Mutating a minibinder against a Gcp-like domain-containing protein

The target was a Gcp-like domain-containing protein from the Patescibacteria group.

Target sequence: MRLAICAQDINSITFRVVTDAGEEHETTVEVQPEGYLQALDQTLKEWKIIPKDLSEVLVVTGPGSFTASRVSTTIGNGLAFAQGIPIRGIENRENLSLGDLLSRSPFEQQTYVLPSYDRPPDITKQKKRNGDKEPD

Starting binder: QFFSEDFKKIVKTVLALFYILINFGEGGEEEKEAFAKFYQRNKEIFSDFSEEEIKEVAKEFLEKINQ

Predicted complex (target, then binder):
């Protein structure tokens, strides 16, 4: 099954799945970003889908609020990595439906998706400057 | 709290990715604030994982994305 995640609206998150048989389910949850993970868990349970049934993830990276974009993208990355499945990020400036975004090919495989203004961490340069305090 | 093992793995992985963003990312105070709210809302679930477990997943993720 292919899962799409979109948090472009500041007050909600939308999930959509397309099954291998072509069935589609879509749910919008009115929730703030701190509740997105619980919303995902509840939505999958309502659909009677377990995470291992997923074969790929699509995340809408923006435009949207800073917090909504980061939390939803982080959840998408975490889901994809935990399940060992591909993830794709897309900016939805045209405000297309998740059905239309999922129907678009080709899908470029990514291991990791960034919010639209970030870069991957550089682990070879763990905090170049000591002007900032390291978290414990 | 009752979660399948697969969903607990997702929760742990999400925490590890936030750990990476805070410690190694170019993000600032907005990212730290978003994580604090996210952590507080989900703290009962997150307390099931040790800091060592979180760091181990973060290391695995960073190794994967740098290959």

All structures here were computed, and each mutation's effect was inferred from those models rather than measured.

1. The first variant put K9V, T13N and F24H into the binder's first helix. K9 had hydrogen-bonded to the backbone of target A82, T13 had rested against target G78 and F81, and F24 against target Q126. The calculation was indifferent, and the starting design remained the parent. V9 only grazed A82, N13 traded F81 for A82, and H24 had no lasting partner, so neither the lysine's bond nor the Q126 contact seemed essential.

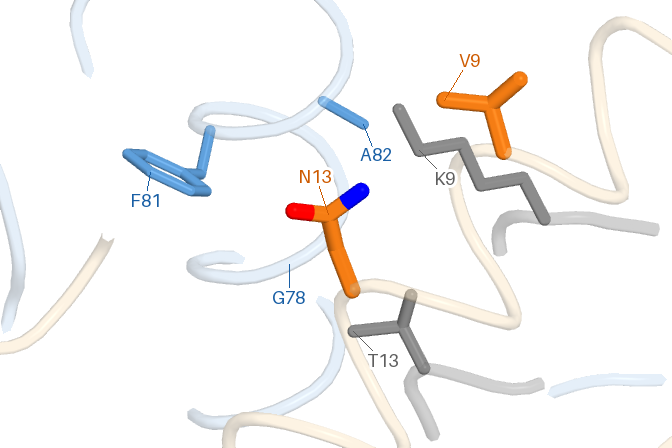
T13N and K9V near target G78, F81 and A82, with old side chains gray, new ones orange and target residues blue. In every panel, a dashed line is a polar contact in that particular model; a bond that most other predictions lack is treated as absent in the text.

2. Next came K9H, L17A, E26N and F61H. Besides K9 at target A82, the old contacts were L17 with target N77, loop residue E26 faintly with target R119, and third-helix F61 with target F81 and Y112. This variant was favored by the calculation and became the parent. H9 stayed beside A82, the backbones of A17 and N26 hydrogen-bonded to target Y112 and Y117 respectively, and H61 bonded to the backbone of target T111. The small alanine may have let the helix settle closer, though no single mutation could be credited.

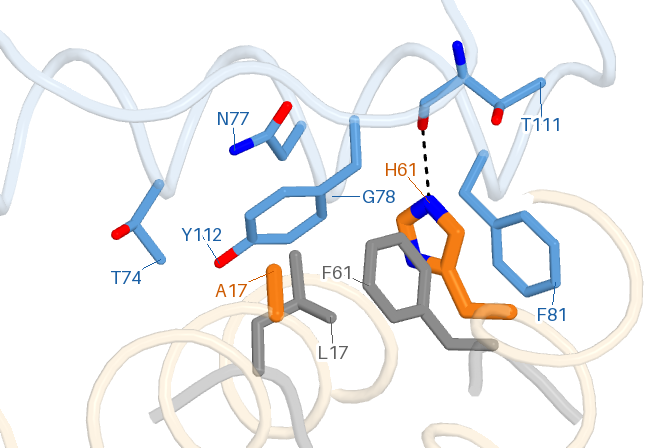
F61H and L17A with target N77, F81, T111 and Y112.

3. A17S, I20F and K37M changed A17, which touched target N77 and Y112, I20, also against Y112, and second-helix K37, which skimmed target E34. The combination was predicted to be very harmful. F20 kept Y112 and M37 met E34, but S17 lost the backbone bond and made only glancing contacts. A more polar residue at 17 or a bulkier one at 20 may have unsettled this close fit.

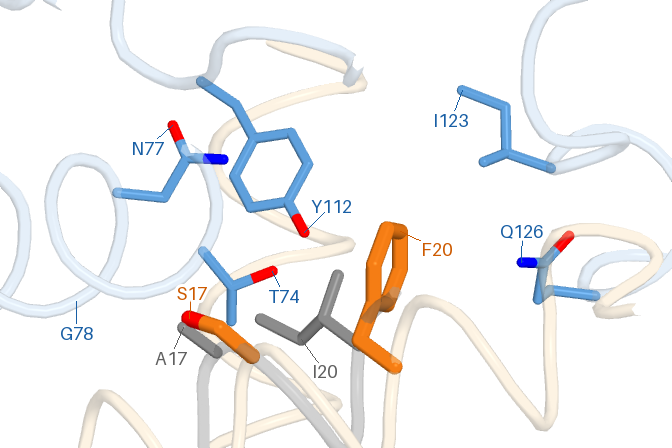
A17S and I20F near target T74, N77, G78 and Y112.

4. N26L, R41I and H61Y replaced the binder's N26, bonded to target Y117, R41, against target E34, and H61, lying among target N77, F81, T111 and Y112. The calculation disfavored them. I41 retained E34 and Y61 added a bond to the N77 backbone, whereas L26 lost steady contact with the target. The released loop was a plausible cause, as was removing a positive charge beside E34.

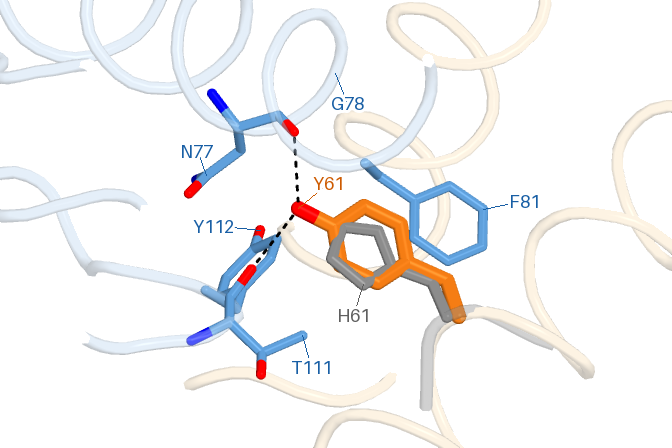
H61Y with target N77, F81, T111 and Y112.

5. H61Y was tried again, with H9K and A17I, at positions facing target A82 and target N77 and Y112, respectively. The set was predicted to be harmless but no help, so the parent stayed. K9 regained its bond to A82, and I17 touched target T74 and N77 but lost the bond to Y112. Y61 reached only F81, suggesting that its fit depended on a small residue at binder position 17.

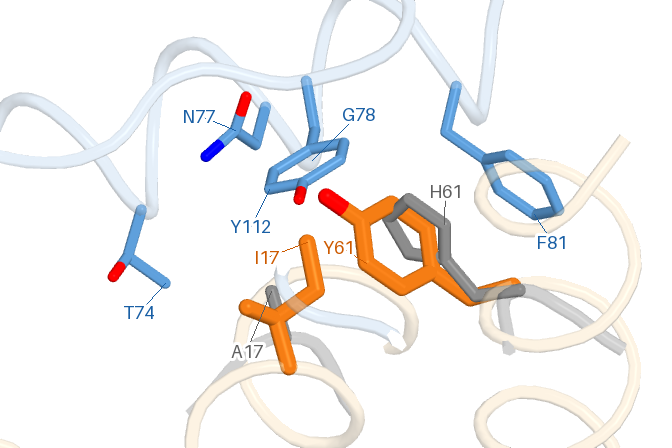
A17I and H61Y near target T74, N77, F81 and Y112, with the old binder laid onto the new pose.

6. Here H61Y came with Q1N and A34V. The binder's Q1 had no stable partner, and A34, in the second helix, just brushed target T67. These mutations were predicted to be helpful and were carried forward as the new parent. N1 remained free, V34 nestled against target F66 and T67, and Y61 bonded to the target backbone at N77 and T111 while lying against F81 and Y112. Valine probably filled space that alanine had left open, but its share could not be separated from the others.

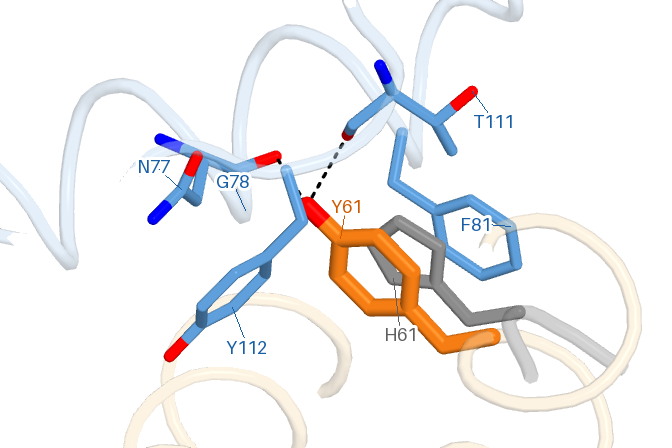
H61Y beside target N77, G78, F81, T111 and Y112.

7. T13N, F18L, R41Q and E60Y followed. T13 had bonded to the backbone of target G78, F18 had covered target V71 and T74, R41 had met target E34, and E60 had grazed target F81. The calculation strongly disfavored this variant. Y60 gained contact with F81, but N13 lost the bond, L18 lost V71, and Q41 hardly reached E34. Since T13N had been tolerated in variant 1, albeit on another parent, the smaller hydrophobe at 18 was a reasonable suspect.

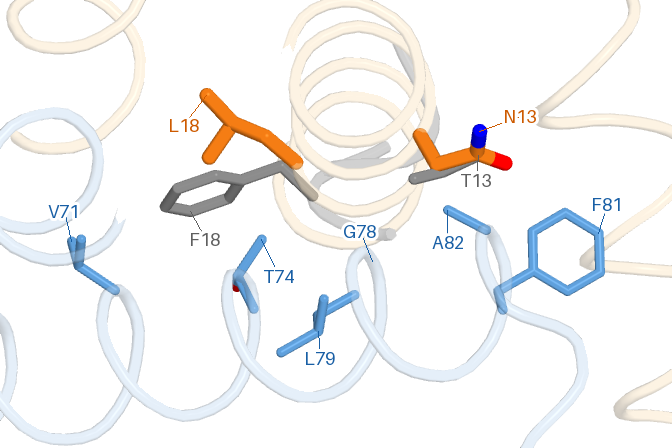
T13N and F18L with target V71, T74, G78, F81 and A82.

8. L21E was combined with R41I and E60Q, near target E34 and F81 respectively. The first helix's L21 had lain against target R70 and P115, its backbone bonded to target Y112. The predicted effect was harmful. The binder shifted and E21 only skimmed target T74 and P115, while I41 and Q60 kept their predecessors' contacts. Carboxylates are costly to bury, so this site probably suited leucine better despite the nearby arginine.

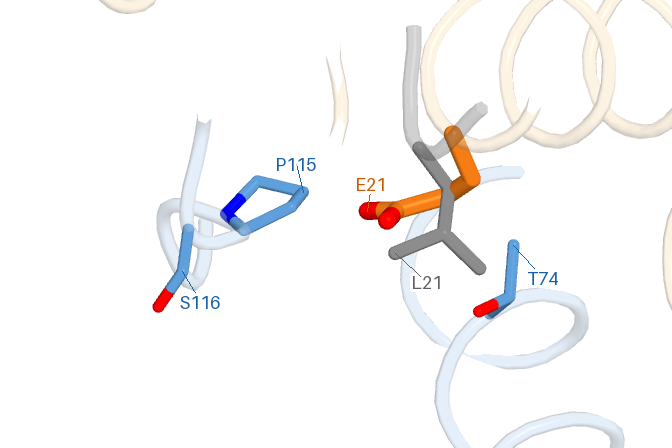
L21E near target T74, P115 and S116, with the old binder laid onto the new pose.

9. N26F, E30L and Y61F removed polar groups from binder residues facing target Y117, F66 and the N77/T111 backbone, respectively. The calculation saw little difference, and the parent was kept. F26 lay against target L114 and Y117, L30 still met F66, and F61 held the tyrosine's neighbors without its hydrogen bonds. Either those bonds mattered little or added nonpolar contact made up for them.

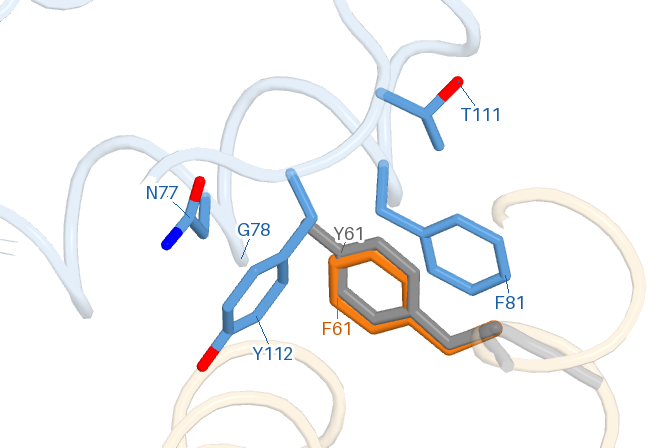
Y61F with target N77, F81, T111 and Y112.

10. Another variant carried S4D, I20F, F46I and K64N. S4, in the binder's opening loop, had hydrogen-bonded to target D41. I20 had touched target Y112, F46 target L37, and K64 target F81 and T111. It was disfavored by the calculation. D4 formed a salt bridge with target K45 but sat close to the like-charged D41. F20 kept Y112, while I46 let go of L37 and N64 of T111. Repulsion and thinner hydrophobic cover could both have contributed.

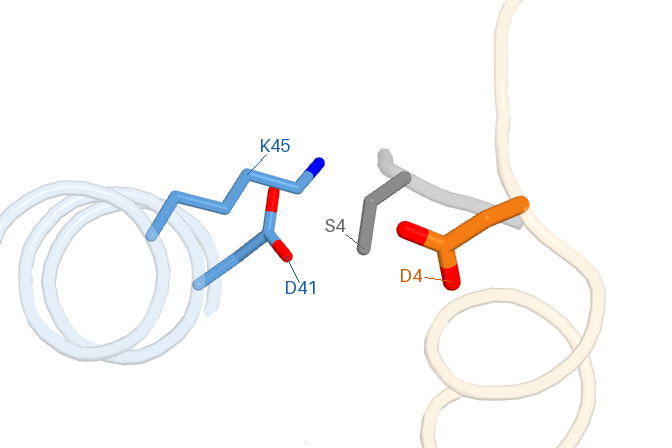
S4D beside target D41 and K45.

11. N1T, I20L, E60D and I65V were conservative mutations. N1 had been free, I20 had met target Y112, E60 had brushed target F81, and third-helix I65 had touched target T111 and Y112. Together they were predicted to be harmful. T1 picked up target Q38 and the rest kept their partners, so the contacts did not explain the result.

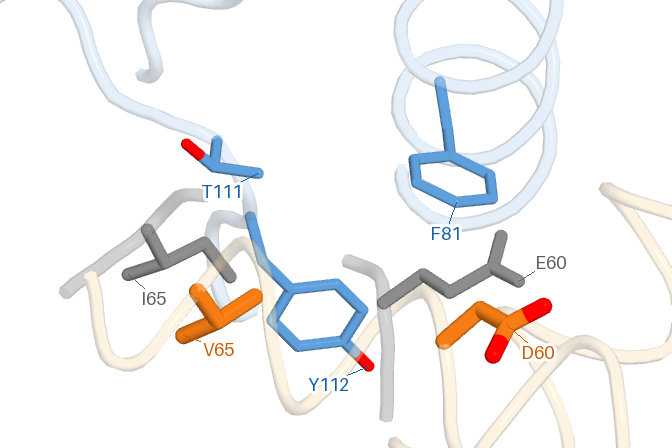
I65V and E60D near target F81, T111 and Y112.

12. S4D returned with F7Y, L21M and E29F. S4 had held target D41, first-helix F7 had sat among target L37, L40, D41 and P51, L21 had met target R70, Y112 and P115, and E29 had no regular partner. The calculation came out heavily against this variant. In a shifted pose, Y7 kept only P51 and M21 only R70, while D4 and F29 made no steady contact. The largely nonpolar site around F7 may have had no room for a hydroxyl.

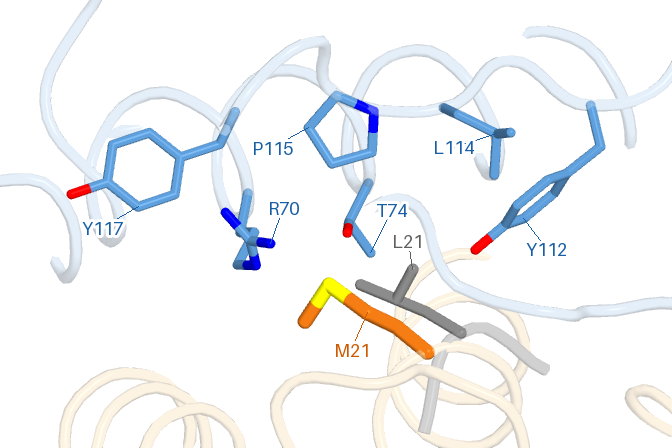
L21M with target R70, Y112 and P115.

13. F3Y, F7L, A17I and R41Q altered F3, against target L37, Q38 and D41, its neighbor F7, A17 at target Y112, and R41 at target E34. A large harmful effect was predicted. The binder moved, Y3 retained only D41, and L7 scarcely touched even that. Q41 kept E34, and I17 again lost the Y112 bond. Because A17I had been tolerated in variant 5, disruption of the phenylalanine pair seemed the likelier cause.

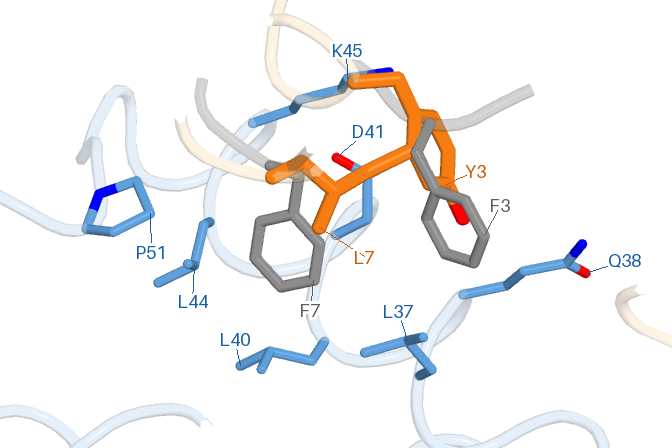
F7L and F3Y near target L37, Q38, L40, D41 and P51.

14. The mutations here were V11A, F18N, E31Q and Y61T. V11 had grazed target L37, F18 had covered target V71 and T74, second-helix E31 had formed a salt bridge with target R70, and Y61 had spanned target N77 to Y112. The calculation disfavored the set. The pose changed, with A11 still marginal, N18 just reaching T74, and T61 keeping only target F81. Q31 hydrogen-bonded to R70 without the charge pairing. The missing rings and salt bridge were all plausible costs.

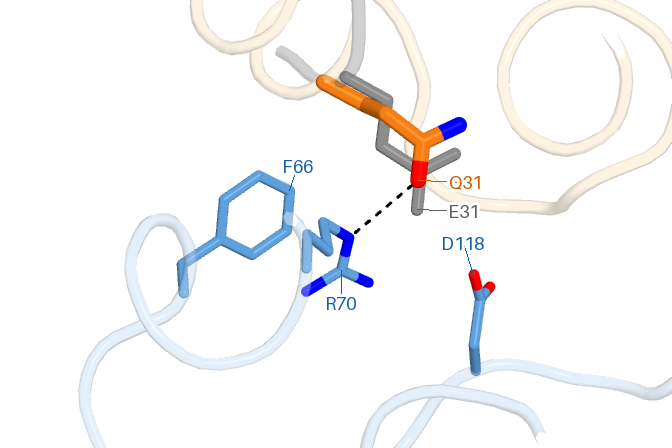
E31Q with target F66, R70 and D118, with the old binder laid onto the new pose.

15. F3M, V14L, A17S and E30R changed F3 at target L37, Q38 and D41, first-helix V14 at target L37, I75 and G78, A17 at target Y112, and E30 at target F66. This variant was predicted to be harmful. M3 and R30 kept their partners, S17 held the Y112 bond and added one to target N77, and L14 exchanged G78 for target T74. Crowding by leucine was possible, but the contacts offered no clear explanation.

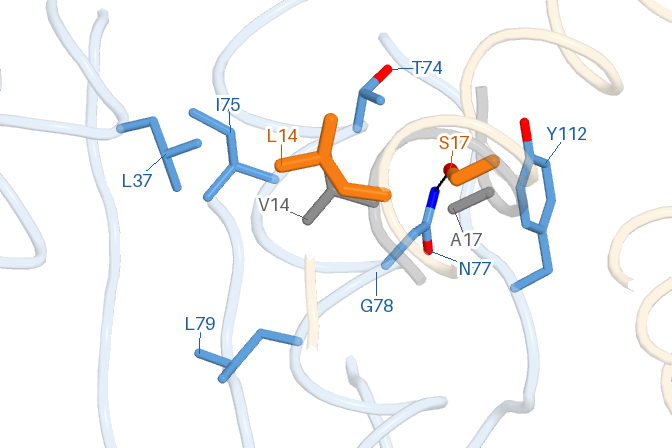
V14L and A17S among target L37, T74, I75, N77, G78 and Y112.

16. S4R, I10V, I20M and Y61N replaced S4 at target D41, first-helix I10 at target P51 and L79, I20 at target Y112, and Y61 beside target N77, F81, T111 and Y112. The calculation strongly disfavored them. R4 made a salt bridge with D41, and V10 and M20 kept their partners. However, N61 held only F81, and the binder's backbone bonds to target Y112 and Y117 disappeared. Losing the ring at 61 may have loosened that whole side.

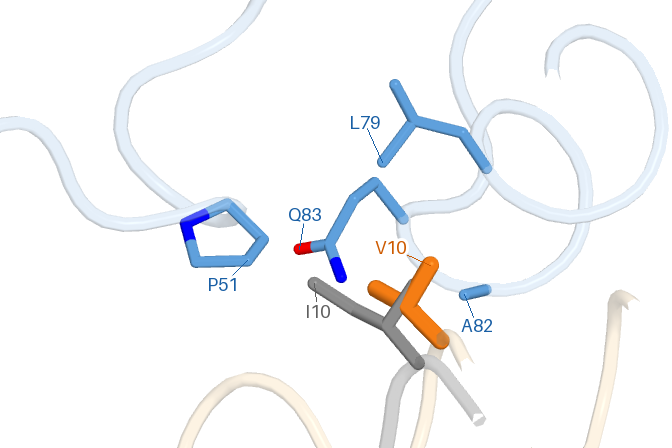
I10V with target P51, L79, A82 and Q83.

The best design was variant 6, which differed from the start by Q1N, K9H, L17A, E26N, A34V and F61Y. The calculation favored it over the start by a wide margin and modelled its interface with confidence.

Final binder: NFFSEDFKHIVKTVLAAFYILINFGNGGEEEKEVFAKFYQRNKEIFSDFSEEEIKEVAKEYLEKINQ

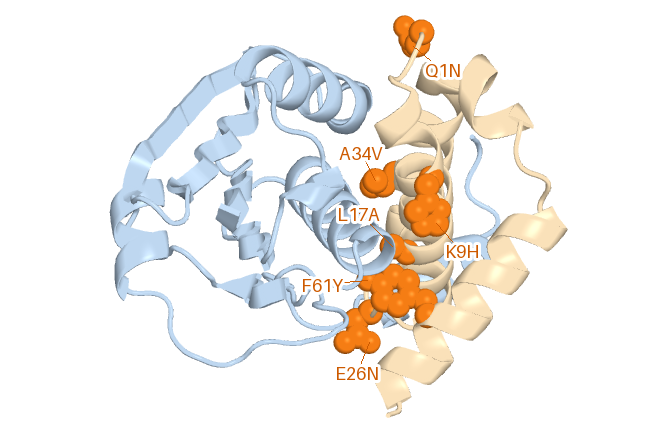
The final complex, with the target pale blue, the binder pale orange and side chains differing from the start as orange spheres.

Since mutations always came in groups, the preferences at individual positions remained inferences. The predictions favored a hydrophobic binder core: F3 and F7 around target L37 and D41, I10 and V14 toward target L79 and I75, F18 over target V71 and T74, and L21 against target P115. They also favored an aromatic ring at binder position 61, beside target F81 and Y112, and were consistent with a small residue at 17 and valine at 34. Binder S4 and E31 supplied polar partners for target D41 and R70, while asparagine or phenylalanine at 26 kept the loop against target Y117.

The changes to avoid, going by the disfavored variants, were replacing the binder's F7 or F18, putting an acid at 4 or 21, and shrinking 61 to a small polar residue. Every variant that replaced binder I20 or R41 was also disfavored, although the contacts did not show why.